The target is ferrous iron transport protein A.

Target sequence: MVTPDVPPGTRVALRSGQWMTHLGVLGAMDVDLRIVHVGGEEHPLGLVWVRAHGLDCRLESVACAREWCIRVAVLPTALYDALNE

Starting minibinder sequence: SEEFDEFDKKIIRIAKKTASKLRGKPSEAAKIFREMVEEVRKITKSKAQQAIMISEILFVIKKILANS

All structures and binding outcomes here are predicted by computation, and none has been measured.

The first design makes the swap Ser55→Thr in the binder's third helix, and by the model it is less likely to bind than the starting sequence. Ser55 lies against target Gly27 and Ala28 and hydrogen-bonds to the Ala28 backbone. With threonine, the model finds no reliable placement for the binder. So close to the target's main chain, there is probably little room for an added methyl group. The starting sequence remains the incumbent, the best design so far.

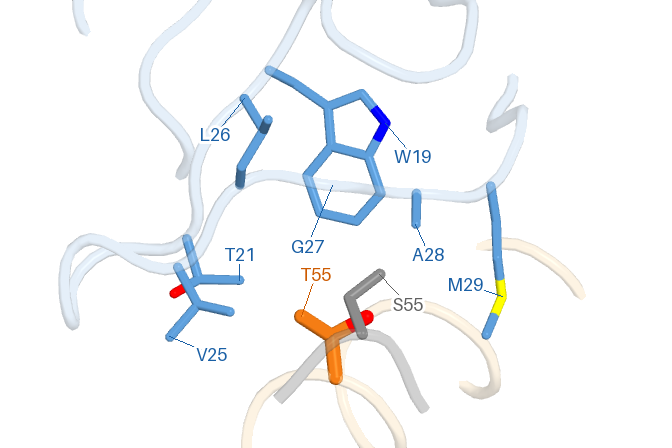
Ser55→Thr, with the old side chain in gray, the new one in orange and target residues, including Gly27, Ala28 and Met29, in blue. Here and below, any dashes link polar atoms that lie close in one sampled model; the text goes by what most predictions agree on, which may be fewer bonds.

Glu56→Asp, at the next position in the helix, leaves the predicted chance of binding about the same. Glutamate hydrogen-bonds to target Thr21 and touches Thr21, Leu23 and Val25. The shorter aspartate keeps the charge and all of these contacts except Val25. Elsewhere, binder Glu3 settles against target Arg66 and binder Asp8 bonds to target His22, while binder Ser55 loses target Gly27. The changes appear to cancel, and the swap is not kept.

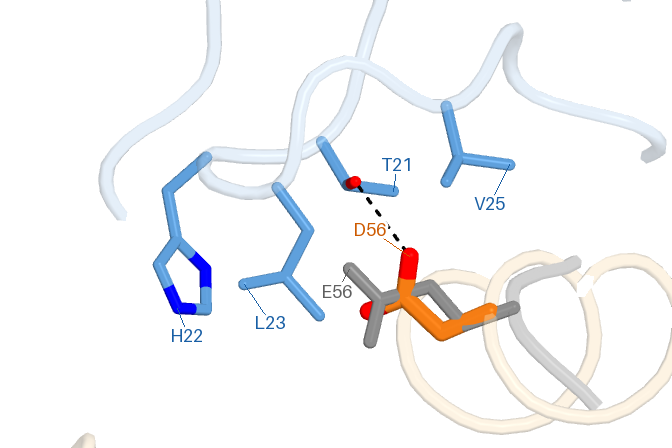
Glu56→Asp beside target Thr21, His22, Leu23 and Val25.

The calculation strongly disfavors Ala51→Leu, also in the third helix. The alanine methyl fits against target Trp19, Met29 and Val31, whereas the leucine design has no dependable bound position. Leucine suits such hydrophobic neighbors chemically, so the likely problem is its size, which could hold the helix away from the surface. Ala51 stays.

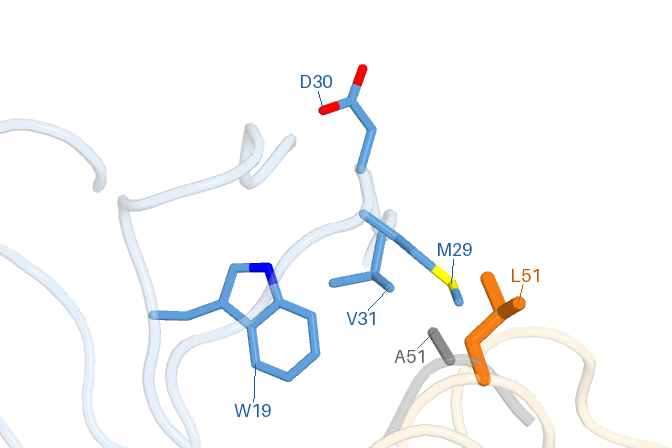
Ala51→Leu with target Trp19, Met29, Asp30 and Val31.

With Glu3→Trp, in the N-terminal loop, the binder is about as likely to bind as the incumbent, by the model. Glu3 only grazes target Arg66, and tryptophan finds no lasting partner despite its large ring. A hydrogen bond appears between binder Gln49 and the backbone of target Cys69, without evident benefit. The incumbent is unchanged.

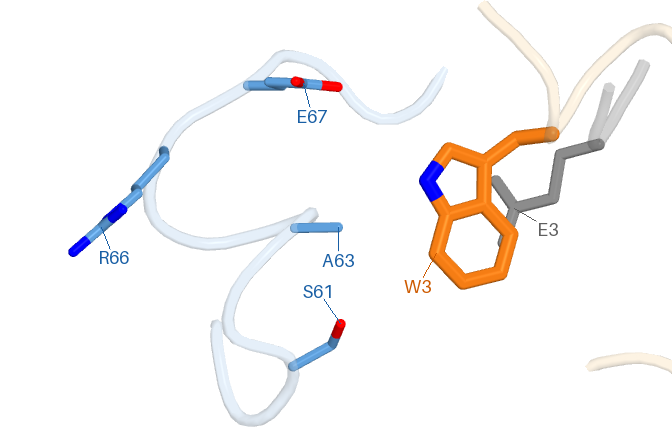
Glu3→Trp near target Ser61, Ala63, Arg66 and Glu67.

The next design pairs Phe4→Ser with Ala51→Phe and is far less likely to bind, by the model. Phe4, in the N-terminal loop, has only a glancing contact with target His22, while Ala51 sits in the hydrophobic patch around target Trp19. After the swaps, the complex cannot be modelled with confidence. Crowding at position 51 would agree with the leucine result, though a cost from Ser4 cannot be excluded. Both swaps are dropped.

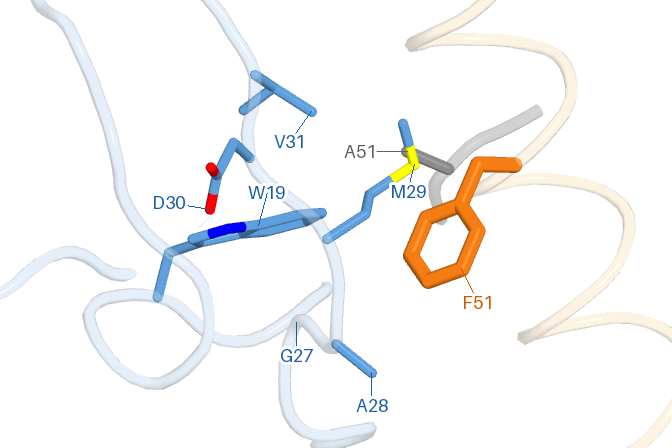
Ala51→Phe among target residues including Trp19, Met29 and Val31.

Asp8→Phe together with Glu56→Asn is disfavored by the calculation. In the incumbent, Asp8 on the first helix brushes target Leu23, and Glu56 bonds to target Thr21. The design replaces both acids, one with an aromatic ring and one with an amide. It yields no trustworthy complex, so there are no new contacts to show which swap is responsible. The pair is not carried forward.

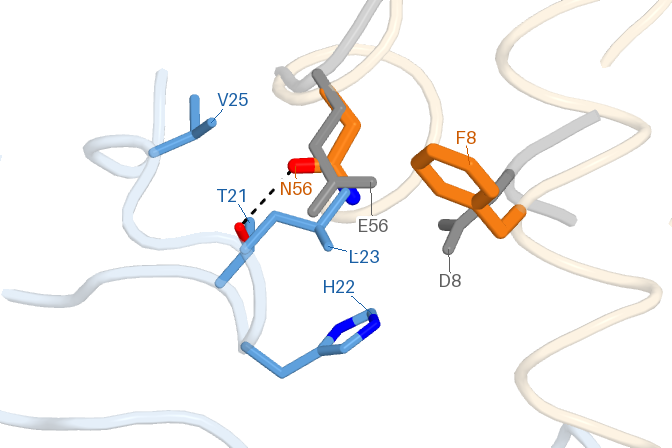
Asp8→Phe and Glu56→Asn with target Thr21, His22, Leu23 and Val25.

Combining Glu56→Asp with Ser68→Gln makes no appreciable difference to the calculation. Asp56 again holds target Thr21 and Leu23 but falls short of Val25. Position 68, the binder's C-terminus, has no persistent target contact as either residue, and binder Gln49 gains a bond to the backbone of target Cys69. Shortening the acid at 56 again seems to matter little, and the incumbent stands.

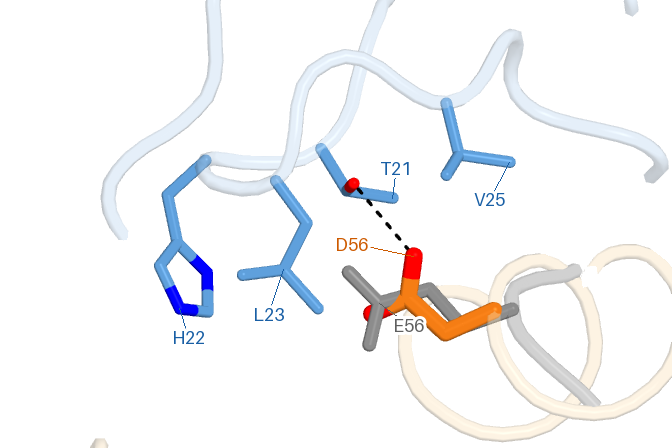
Glu56→Asp facing target Thr21, His22, Leu23 and Val25.

Glu56→Asn on its own is strongly favored by the calculation. Asparagine keeps the hydrogen bond to target Thr21 and the contacts with Thr21, Leu23 and Val25. Around it the interface broadens: binder Phe7 and Thr44 meet target Glu67, and binder Asp8 hydrogen-bonds to target His22. Since the similarly sized aspartate brings no gain, the advantage plausibly comes from the neutral amide, which can donate a hydrogen bond and costs less than a carboxylate to bury beside hydrophobic residues. The result also points to Asp8→Phe as the liability in the earlier pair. This design becomes the incumbent.

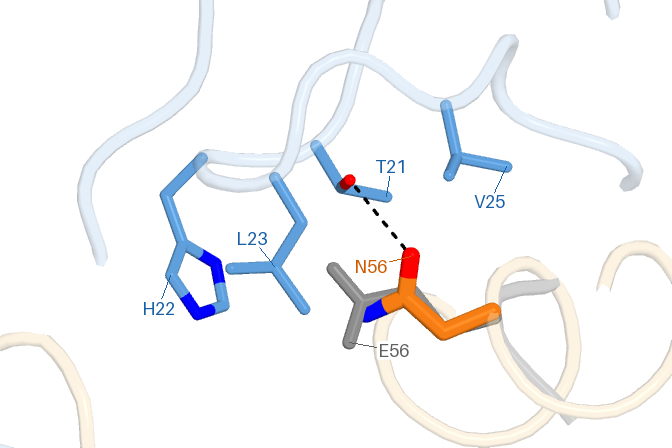
Glu56→Asn beside target Thr21, His22, Leu23 and Val25.

Against the new incumbent, Glu2→Asn is neither favored nor disfavored by the calculation. Neither residue holds a steady target contact in this comparison, which may be why removing a charge so near the binder's N-terminus has little effect. Glu2 is retained.

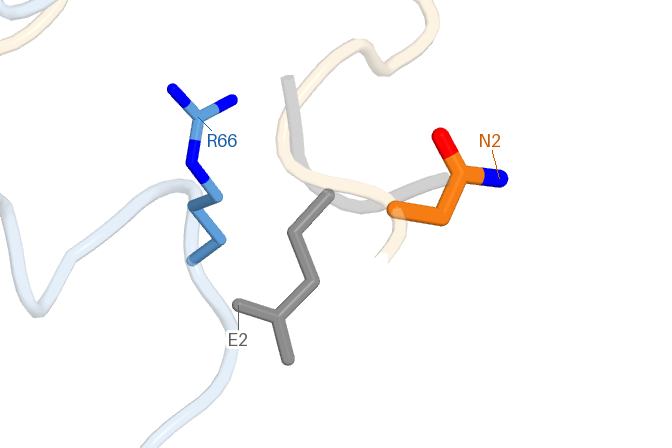
Glu2→Asn with target Arg66.

When Glu2→Asn is joined by Gln49→Phe, the model makes binding far less likely. Gln49, in the third helix, hydrogen-bonds to the backbone of target Arg66, and the altered binder has no convincing docked position. As Asn2 alone changes little, Phe49 is the probable cause: its ring is bulkier and cannot replace an amide's hydrogen bonding. Neither swap is kept.

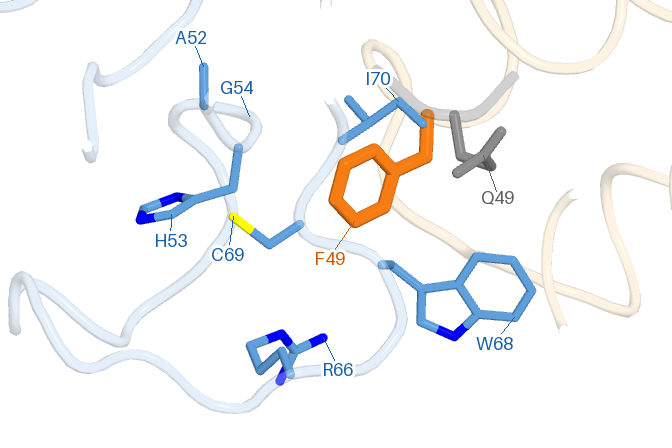
Gln49→Phe among target residues including Arg66, Trp68, Cys69 and Ile70.

A design with Phe7→Tyr and Ile11→Ser, both in the first helix, is more likely to bind, by the model. Tyr7 rests against target Glu67 as phenylalanine does, and position 11 has no stable target contact before or after. Binder Phe4 and Asp8 both gain contact with target Leu23. Each swap adds a hydroxyl, and together they may let this end of the binder sit better, but their effects cannot be separated. This is the new incumbent, carrying Tyr7, Ser11 and Asn56.

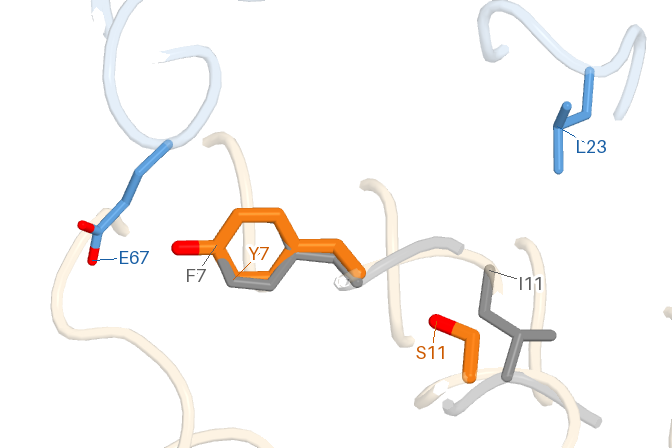
Phe7→Tyr and Ile11→Ser with target Leu23 and Glu67.

Lys45→Val with Asn56→Ala is heavily disfavored by the calculation. Lys45, in the loop before the third helix, leans on target Trp68, and Asn56 bonds to target Thr21. With both replaced, the binder's placement becomes uncertain. Alanine has no side-chain hydrogen bond to offer, and the short, branched valine may not lie along a tryptophan ring as lysine can. Either loss could account for the result, and the incumbent holds.

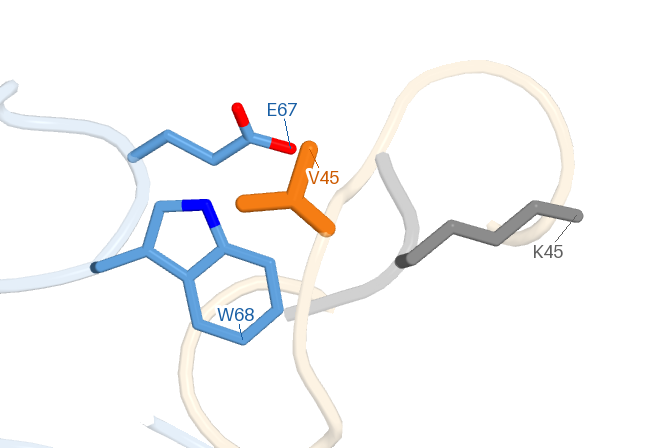
Lys45→Val, laid onto the earlier design's pose, beside target Glu67 and Trp68.

Asp5→Lys, in the N-terminal loop, lowers the modelled likelihood of binding. Asp5 lies against target Arg66, but lysine makes no sustained contact. Binder Phe4 moves from target Leu23 to Trp68 and Cys69, and target Glu67 loses both its contact with binder Tyr7 and its hydrogen bond with binder Thr44. A positive charge near Arg66 may be repelled and unsettle this side of the interface. The swap is discarded.

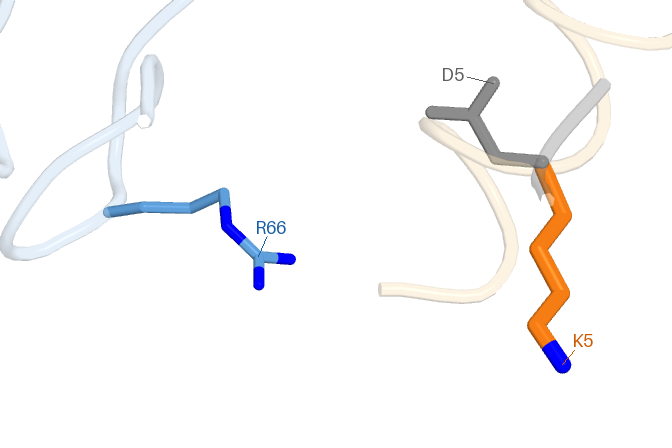
Asp5→Lys near target Arg66.

The pair Asp5→Glu and Ser46→Asn is less likely to bind than the incumbent, by the model. Glu5 keeps the negative charge but loses target Arg66. Ser46, in the loop before the third helix, bonds to the backbone of target Glu67 and nestles against Glu67 and Trp68; asparagine merely skims target Gly54, Asp56, Cys57, Cys69 and Ile70. Binder Asn56 picks up target Leu23, but binder Phe4 loses it, and the Tyr7 contact and Thr44 bond to target Glu67 disappear. Losing the serine's backbone bond is a plausible cause, though neither swap is tested alone. Both are dropped.

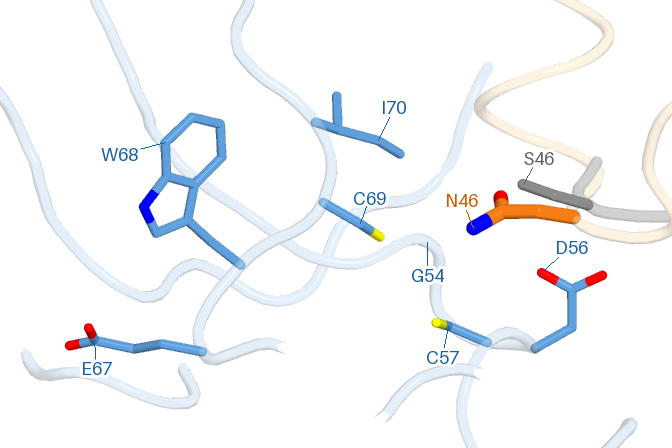
Ser46→Asn among target residues including Asp56, Glu67, Trp68 and Ile70.

For Ile43→Val, in the second helix, the calculation shows essentially no preference. Neither side chain engages the target consistently, and valine preserves the branched, hydrophobic character of the position, so the interface probably has little to respond to. Ile43 stays.

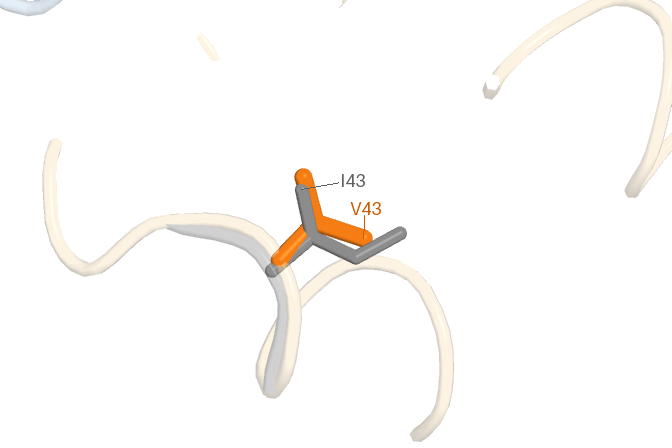
Ile43→Val, with no target residue close enough to be drawn.

Gln49→Arg and Ser55→Tyr together make the binder much less likely to bind, by the model. Both original residues hydrogen-bond to the target's main chain, Gln49 at Arg66 and Ser55 at Ala28, and no well-defined complex emerges without them. Tyrosine probably overfills a site where even threonine is disfavored, and arginine may add an unwelcome charge near target Arg66. The share of each is unknown, and neither is adopted.

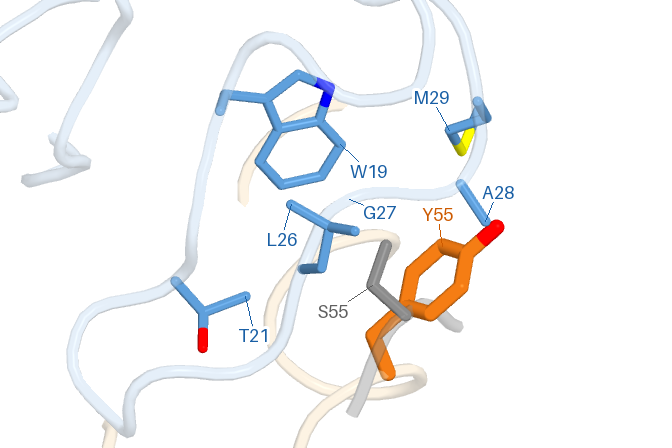
Ser55→Tyr with target residues including Trp19, Gly27, Ala28 and Met29.

Asp5→Ser comes out about level with the incumbent in the calculation. Serine gives up the contact with target Arg66, and binder Phe4 loses target Leu23, but the contacts with target Glu67 survive. The Arg66 contact at this position therefore looks dispensable, which suggests that lysine's penalty comes from its charge or from the disturbance around Glu67. The incumbent keeps Asp5.

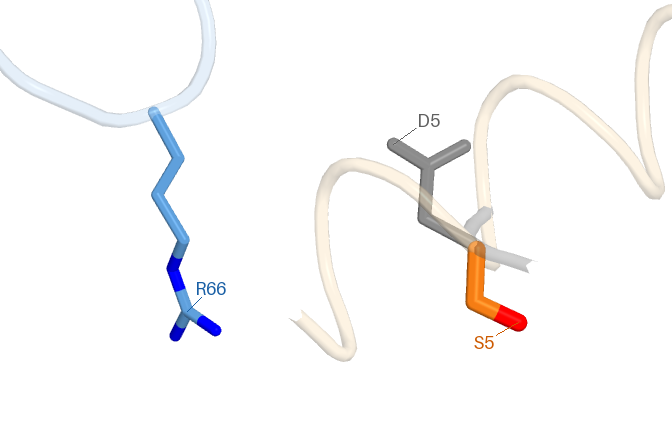
Asp5→Ser near target Arg66.

Lys47→Ile, early in the third helix, is disfavored by the calculation. Both residues touch target Asp56 and hydrogen-bond to it through their backbone, so the local contacts do not explain the difference. Farther off, binder Phe4 trades target Leu23 for Trp68, binder Gln49 bonds to the backbone of target Cys69, and the Tyr7 contact and Thr44 bond to target Glu67 are lost. Lysine's attraction to the acidic Asp56, or its greater ease in a helix, may help position the binder. The swap is not kept.

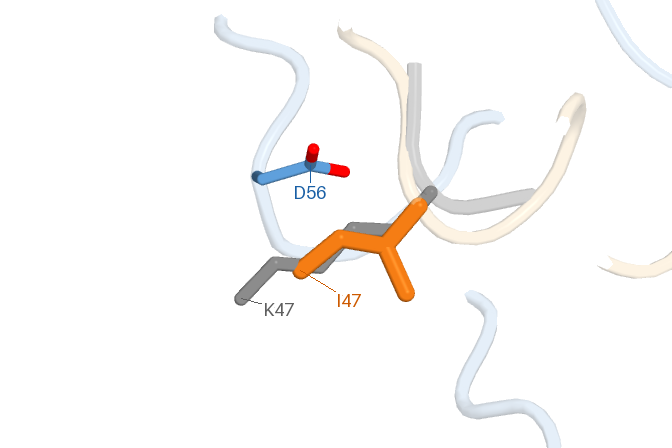
Lys47→Ile beside target Asp56.

The best design overall carries Phe7→Tyr, Ile11→Ser and Glu56→Asn. By the model it is far more likely to bind than the starting sequence, and its interface is predicted with confidence.

Final sequence: SEEFDEYDKKSIRIAKKTASKLRGKPSEAAKIFREMVEEVRKITKSKAQQAIMISNILFVIKKILANS

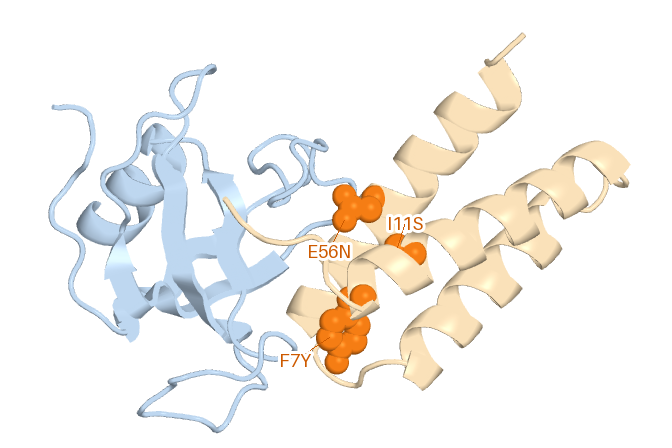
The whole final complex, with the target in pale blue, the binder in pale orange and the side chains that differ from the start as orange spheres.

For this target, the predictions favor a binder whose third helix lies close against a largely hydrophobic surface. Binder Ala48, Ala51, Ile52, Ile54 and Phe59 supply nonpolar contacts to target Trp19, Val25, Met29, Ile70 and Val72, although only position 51 among them is varied. Small residues are preferred where the fit appears tight: alanine at 51, and serine at 55 for its bond to the target's Ala28 backbone. The clearest single gain is at 56, where a neutral amide bonding to target Thr21 is favored over either acid.

Beside this core, the predictions favor keeping binder Thr44, Lys45, Ser46 and Gln49 against the target loop from Arg66 to Trp68, and binder Asp8 against target His22, though that evidence comes from contacts and paired swaps. Lysine is preferred to isoleucine at 47, and Tyr7 and Ser11 are favored as a pair. The swaps at 3, 43 and 68 change little. The same holds at 2, but it is tested only before binder Glu2 forms the salt bridge to target Arg51 seen in the final model. The changes to avoid are added bulk at 51 or 55, phenylalanine at 8 or 49, lysine at 5, and swaps that draw binder Tyr7 and Thr44 away from target Glu67.